Interviewer: The target is a KTSC domain-containing protein.

Target sequence: MSADFNRTLCARTIGTKTDMQPYRNLSGKSGVAAFEIGDDFVKVLFRDNPRVYVYSTPPIAIAKIEQMKGLALVGRGLATFISRNSDVRAGFS

Starting nanobody, numbered sequentially: QVQLVESGGGVVQAGGSLRLSCAASGSTSSIIHMAWYRQAPGNVRRLVAAISRSSGRTNYEDSVRGRFTISRDNAENTVSLQMNSLKPEDTAIYYCNVNSLNDGLGTLDESWGQGTQVTVSS

Computed backbone of the complex, before any changes:
């Protein structure tokens, strides 16, 4: 079986960072550097790690994704929300 | 906006060492992450090591932890990867990568080097 031909498709799952916008960081203490909002997701880039964390519905509840969008746009509370909601914290991809 | 030039790749025997270097130029003050990725033939490009501009915190792929060390040098515009105890499995093209946060344009920009080949012979 030539499995190597199918592996090249996995390179496309790495998200581009060019659609992300800076997080305002109104507290001055957040580890969130940037974010992207889509219809059913929030992508988050942290200052300490170049991995883009994707929080989406599913599996995360719609209400929690909507709250993350609001916190991202305001620039305050996003990291705390992720930290305090284990289903959000564990549900990233 | 950021241009990257890698150097230091080559052919080395298993157990040997190489040091990769990546020089960044252009809009370097906005850099938040500097990193090395690698891609073996037939595989996806994967993170090897990264260093945060502001904290200096490092992140490593499990298979290189304890053998590879990422560091920034004097101007913080150069990132290096010291690769010790090299194995044939480390054979790949290594790419320098930078994320920059451009508050003026409201963008997160990503830049890649051309890649440098590392070949570890048994």
């Amino acid at each position: 079986m030539s499995a190597d031909f199918n592996r090249t498709l996995c390179a496309r799952t790495i998200g581009t960072k060019t659609d992300m916008q800076p997080y305002r960081n109104l507290s001055g203490k957040s580890g969130v550097a940037a974010f992207e909002i889509g219809d059913d997701f929030v992508k988050v880039l942290f200052r300490d790690n170049p991995r883009v964390y994707v929080y989406s519905t599913p599996p995360i509840a719609i209400a929690k994704i909507e709250q993350m969008k609001g916190l991202a746009l305001v620039g305050r509370g996003l990291a705390t929300f992720i930290s305090r909601n284990s289903d959000v914290r564990a549900g990233f991809s | 906006q950021v241009q990257l030039v890698e150097s230091g790749g080559g052919v080395v025997q298993a157990g040997g060492s190489l040091r990769l270097s990546c020089a960044a130029s252009g809009s370097t003050s906005s850099i938040i992450h500097m990193a090395w990725y690698r891609q073996a033939p037939g595989n996806v490009r994967r993170l090897v090591a990264a260093i945060s501009r502001s904290s200096g915190r490092t992140n490593y792929e499990d298979s290189v932890r304890g053998r590879f060390t990422i560091s920034r040098d004097n101007a913080e515009n150069t990132v290096s990867l010291q690769m010790n105890s090299l194995k044939p499995e480390d054979t790949a093209i290594y790419y320098c990568n930078v994320n920059s946060l451009n508050d003026g344009l409201g963008t997160l920009d990503e830049s890649w080097g051309q890649g440098t080949q590392v070949t570890v012979s048994s």

All structures and binding effects discussed here are predictions, and none has been measured.

What happens in a mutant with S52F, N99R, G106Y and L108A?

Designer: The modelled interaction gets weaker, with no reliable pose. In the template, our best design so far, CDR2's S52 hydrogen-bonds to target D48 and the R47 backbone. In CDR3, N99 rests against target K17, G106 grazes M20 to P22, and L108 packs against K17, M20 and L45. Phenylalanine lacks serine's hydroxyl and alanine offers less surface than leucine, but no single edit can be blamed.

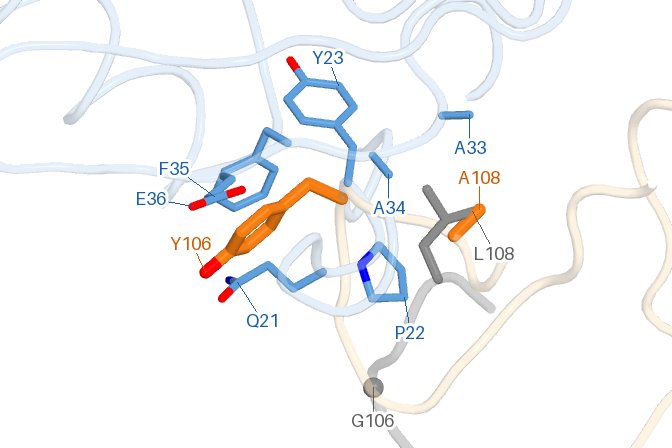
G106Y and L108A laid onto the template's pose near target Q21, P22, Y23 and A33, with old side chains gray, new ones orange and target residues blue. Each close-up shows one of several predicted models, with close polar atoms joined by dashes; some don't hold up in repeat predictions, and the text doesn't count them.

Interviewer: What about H33D alone?

Designer: The modelled interface deteriorates sharply. H33, in CDR1, lies against target L45, R47, N49 and P50 and hydrogen-bonds to the backbone of F46 and R47. The mutant has no dependable pose, but aspartate probably cannot replace the ring's packing, and its charge is poorly suited to any backbone carbonyls there.

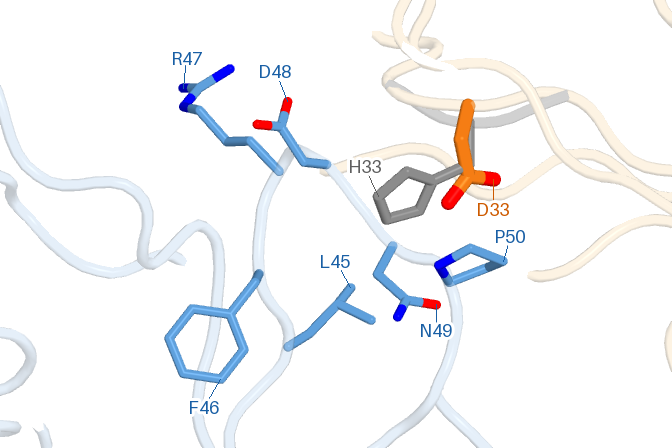
H33D laid onto the template's pose beside target L45 to P50.

Interviewer: And I32R, H33S, G106Q and L108G together?

Designer: The modelled interaction gets much weaker, and the placement is uncertain. Binder I32 only brushes target A33, L45 and R47, and G106 is similarly peripheral. Shrinking H33 and L108 strips away well-packed side chains, a plausible cause that this combination cannot isolate.

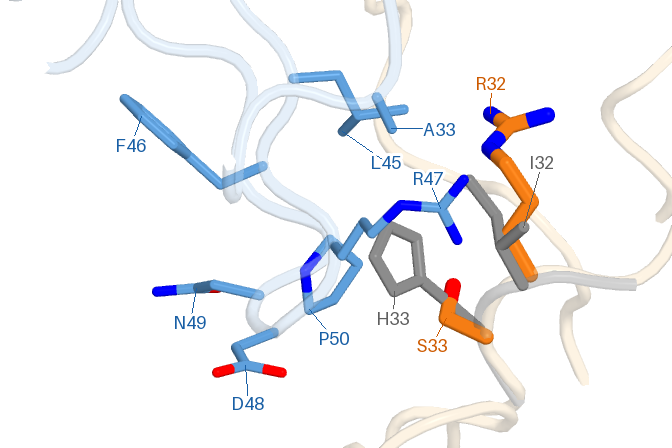
H33S and I32R laid onto the template's pose near target A33 and L45 to P50.

Interviewer: What does L101G do?

Designer: It makes the modelled interaction far weaker. This CDR3 leucine covers target P22 and A33, both nonpolar. Glycine removes that cover and may loosen the loop, which could explain why no convincing pose emerges.

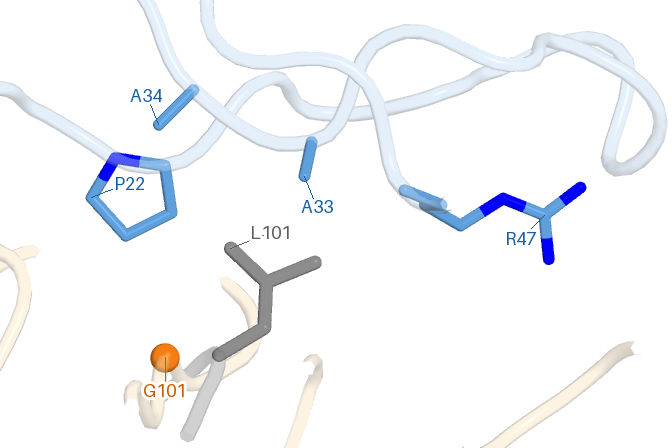
L101G with target P22, A33, A34 and R47.

Interviewer: How does L108P fare?

Designer: The modelled interface deteriorates greatly, leaving no trustworthy pose. Besides packing, binder L108 makes a backbone-to-backbone hydrogen bond with target M20. Proline has no amide hydrogen and restricts the chain, so it may spoil both that pairing and the side-chain fit.

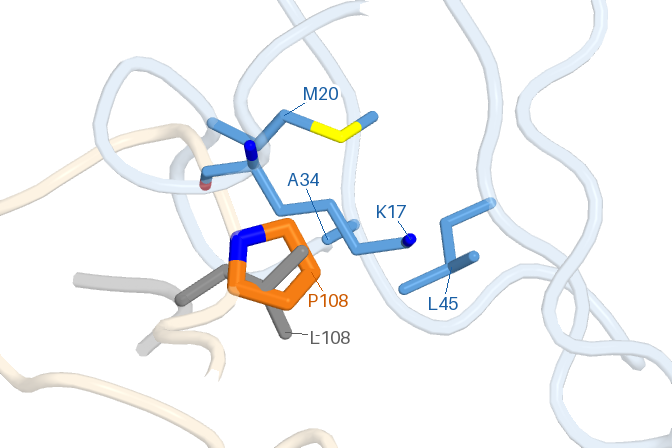
L108P laid onto the template's pose near target K17, M20, A34 and L45.

Interviewer: Take I32F, S52W, N99Y and N102I.

Designer: The modelled interaction gets far weaker, and the pose is unresolved. Binder I32 and N102 have only glancing contacts, N102 with target P22. Tryptophan could crowd the spot where S52 bonds to target R47 and D48, and tyrosine adds bulk near K17, but their effects are entangled.

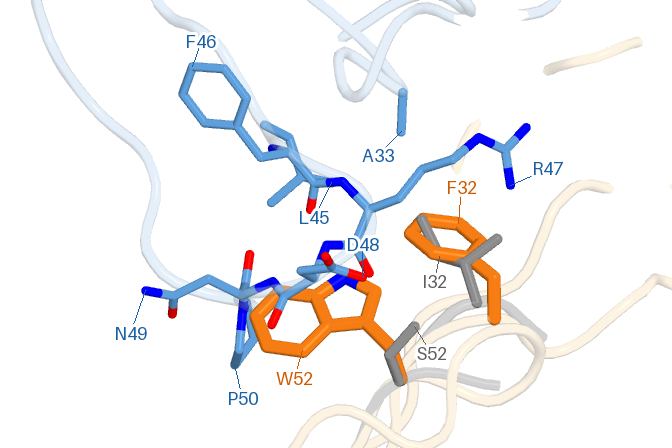
S52W and I32F laid onto the template's pose near target A33 and L45 to P50.

Interviewer: What comes of I32V, H33F, N99D and G106A?

Designer: A large deterioration of the modelled interface. Aspartate at binder position 99 might seem a good partner for target K17, but there is no reliable pose to show such a pairing. Phenylalanine keeps a ring at 33 while giving up histidine's hydrogen-bonding nitrogens, which may contribute.

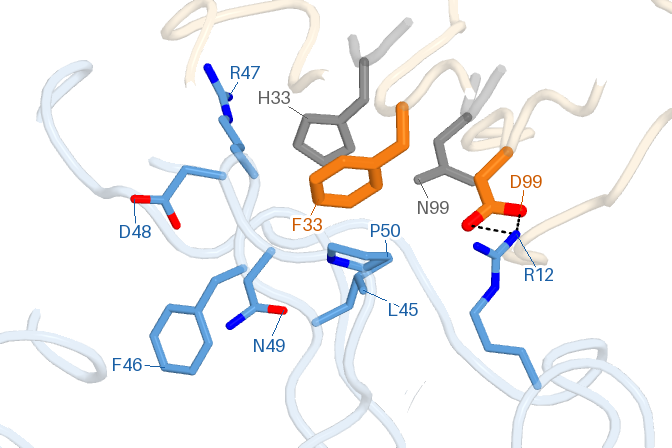
H33F and N99D with target R12 and L45 to P50.

Interviewer: Suppose H33F comes with R53P, D103G and G106I.

Designer: Again the modelled interaction gets much weaker, without a settled pose. Binder R53 has no lasting target contact, and D103 just skims target P22. The histidine is a suspect again, though adding proline and exchanging glycines could also reshape CDR2 and CDR3.

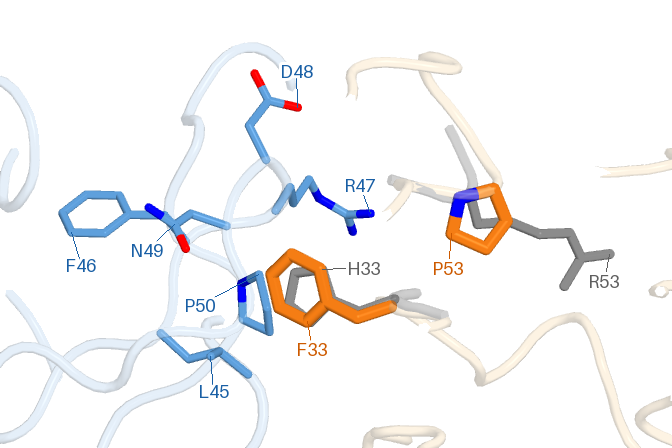
H33F and R53P laid onto the template's pose beside target L45 to P50.

Interviewer: How about H33L, A50G, S54P and L108G?

Designer: The modelled interface deteriorates severely, and the binder cannot be placed reliably. In CDR2, A50 sits against target P50, while S54 grazes target R47. The glycines remove packing surface at binder positions 50 and 108, and leucine cannot reproduce H33's side-chain hydrogen bonding. Any of these might matter.

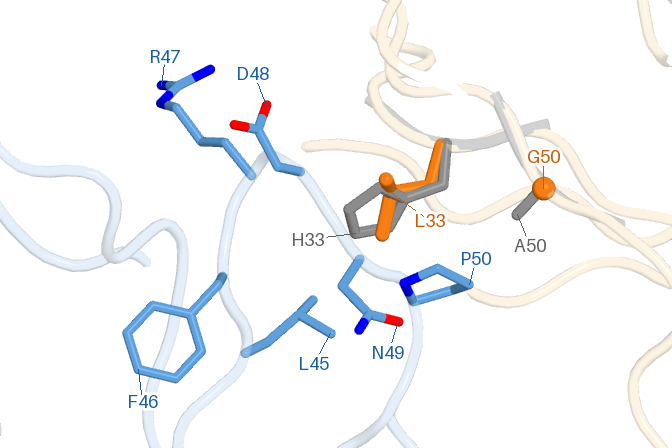
H33L and A50G laid onto the template's pose beside target L45 to P50.

Interviewer: And L108K by itself?

Designer: The modelled interaction becomes far weaker, with no credible pose. Lysine can still make backbone hydrogen bonds, so the side chain seems to count too. It would bring positive charge beside target K17 and into the nonpolar patch of M20 and L45.

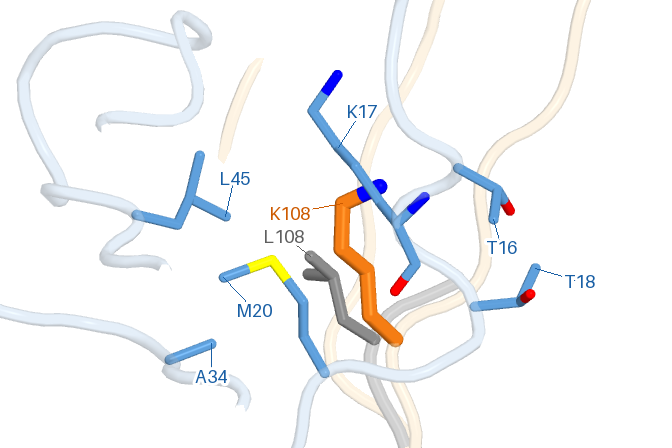
L108K laid onto the template's pose near target K17, M20, A34 and L45.

Interviewer: What is the effect of S52R?

Designer: The modelled interface deteriorates heavily. Arginine could in principle pair with target D48, but no firm pose appears. Serine reaches both D48 and the target's R47 backbone at short range, and I infer that a long side chain does not fit there.

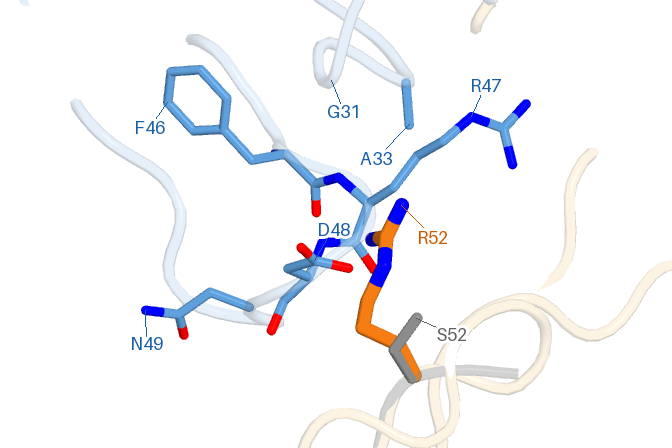
S52R laid onto the template's pose near target A33 and F46 to N49.

Interviewer: What does H33Y give?

Designer: A much weaker modelled interaction, and an uncertain pose. Tyrosine is aromatic and can hydrogen-bond, but it is longer and carries its polar group at the tip. The target's L45 to P50 stretch seems to need histidine's particular size and geometry.

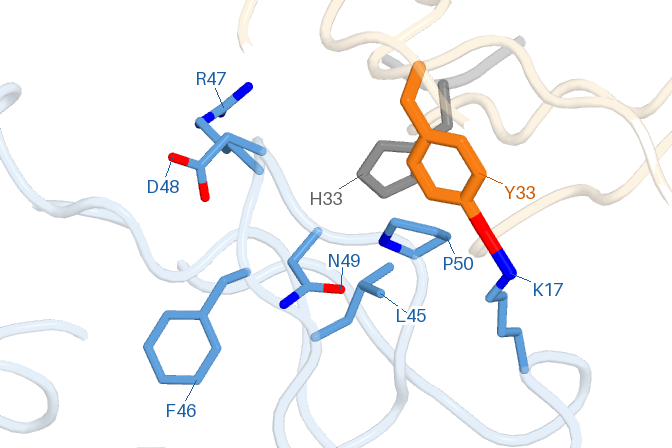
H33Y with target K17 and L45 to P50.

Interviewer: Consider H33R, N99H, L101G and D103Y.

Designer: The modelled interaction gets weaker, and no pose is dependable. The binder gives up both the histidine beside target R47 and the leucine over target P22 and A33. The contacts do not explain why the decline is milder than with L101G alone.

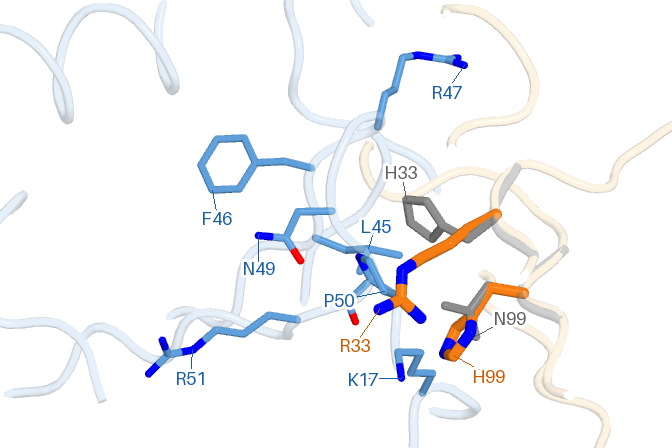
H33R and N99H laid onto the template's pose near target K17, L45, R47 and P50.

Interviewer: What about R57S, D103Y, G106N and T107S?

Designer: The modelled interface improves greatly, and this mutant becomes the template. In CDR3, Y103 packs against target P22, which aspartate hardly reached, and aromatic rings suit proline's nonpolar surface. N106 touches and hydrogen-bonds to target Q21, a natural pairing of polar groups. S107 stays peripheral, as threonine was. In CDR2, S57 keeps contact with target D48 but loses arginine's salt bridge, so that bridge is dispensable in this combination. The new CDR3 contacts may drive the gain, though the credit belongs to the set.

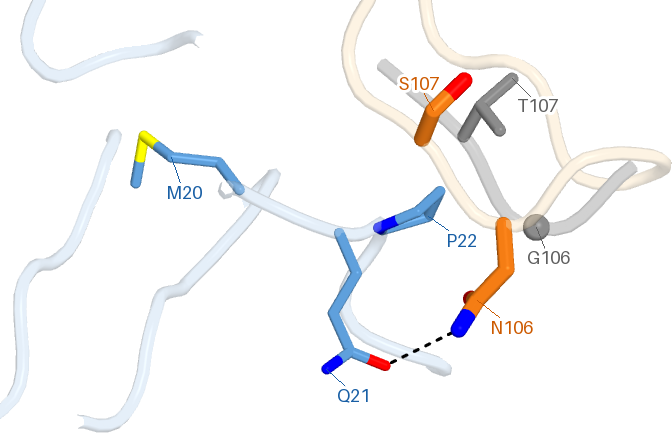
G106N and T107S with target M20, Q21 and P22.

Interviewer: On this template, what does Y103P do?

Designer: The modelled interaction gets weaker, so tyrosine stays. Proline keeps no steady contact with the target, and the binder's framework L47 also loses its packing against target P50. This supports a role for the ring on target P22, although proline may also distort the loop.

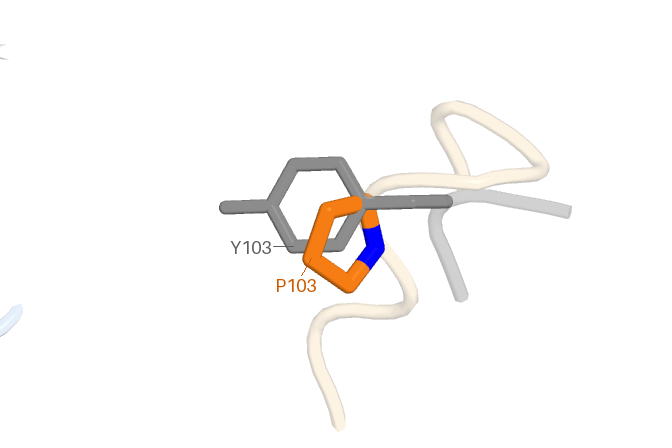
Y103P with the template laid onto the mutant's pose and no target residue close enough to be drawn.

Interviewer: And S52Y?

Designer: The modelled interface deteriorates drastically, with no reliable pose. Tyrosine retains a hydroxyl but holds it much farther from the backbone. As with arginine, the likely trouble is too much side chain beside target R47 and D48.

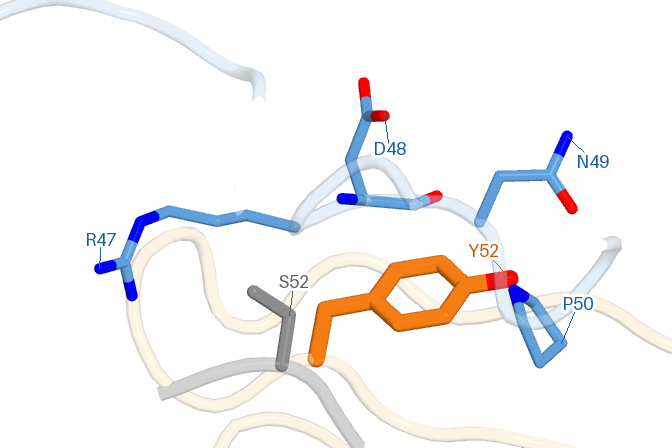
S52Y with target R47, D48, N49 and P50.

Interviewer: What happens with N99K?

Designer: The modelled interaction gets stronger, and the edit is kept. Asparagine rested on target K17, whereas lysine only brushes target L45, and the pose shifts. Binder S55 gains packing on target D48 and a hydrogen bond to its backbone. H33 gains packing on target R47 but loses its bond to that residue's backbone. Binder S52 loses its hydrogen bond to target D48, and framework L47 leaves target P50. The lysine's own contact does not explain the gain, which may come from the repositioning.

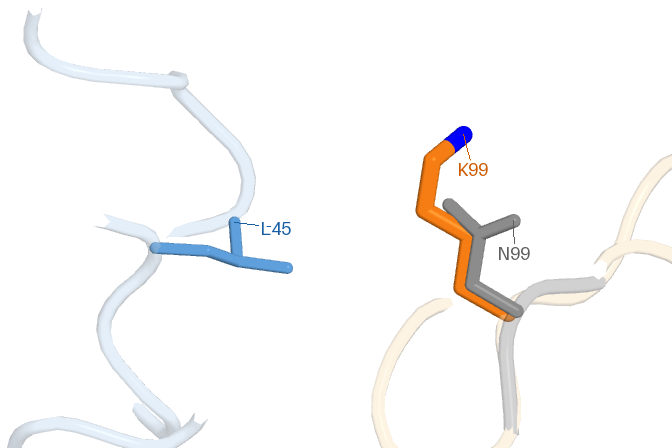
N99K near target L45, with the preceding template laid onto the mutant's pose.

Interviewer: Which design is best overall?

Designer: The one carrying R57S, N99K, D103Y, G106N and T107S. Its modelled interaction is far stronger than the starting design's, and its interface is confidently predicted.

Final sequence: QVQLVESGGGVVQAGGSLRLSCAASGSTSSIIHMAWYRQAPGNVRRLVAAISRSSGSTNYEDSVRGRFTISRDNAENTVSLQMNSLKPEDTAIYYCNVKSLNYGLNSLDESWGQGTQVTVSS

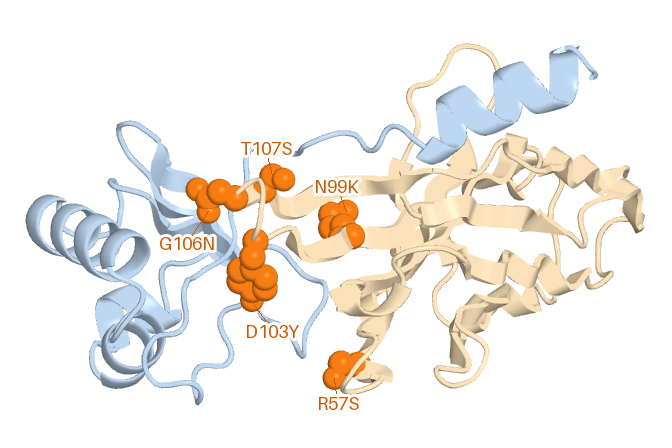
The whole final complex, with the target pale blue, the binder pale orange and side chains that differ from the start as orange spheres.

Interviewer: What does this target want from a binder?

Designer: Along the target's L45 to P50 stretch, the predictions favor histidine at binder position 33, combining packing with hydrogen bonds to the target backbone. They favor a small serine at 52 against target R47 and D48. In the best design, binder S55 and S57 also bond to D48's backbone, and A50 meets target P50.

In CDR3, they favor leucine at 101 over target P22 and A33, and leucine at 108 against target M20, A34 and L45, with its backbone paired to T18 and M20. Binder E110 extends that pairing to target T16. Tyrosine at 103 on target P22 and lysine at 99 are also favored, as is asparagine at 106 beside target Q21, though only as part of a set.

The predictions argue against replacing binder H33, putting bulk at 52, stripping the side chain from 101, placing proline at 103 or 108, or adding positive charge at 108.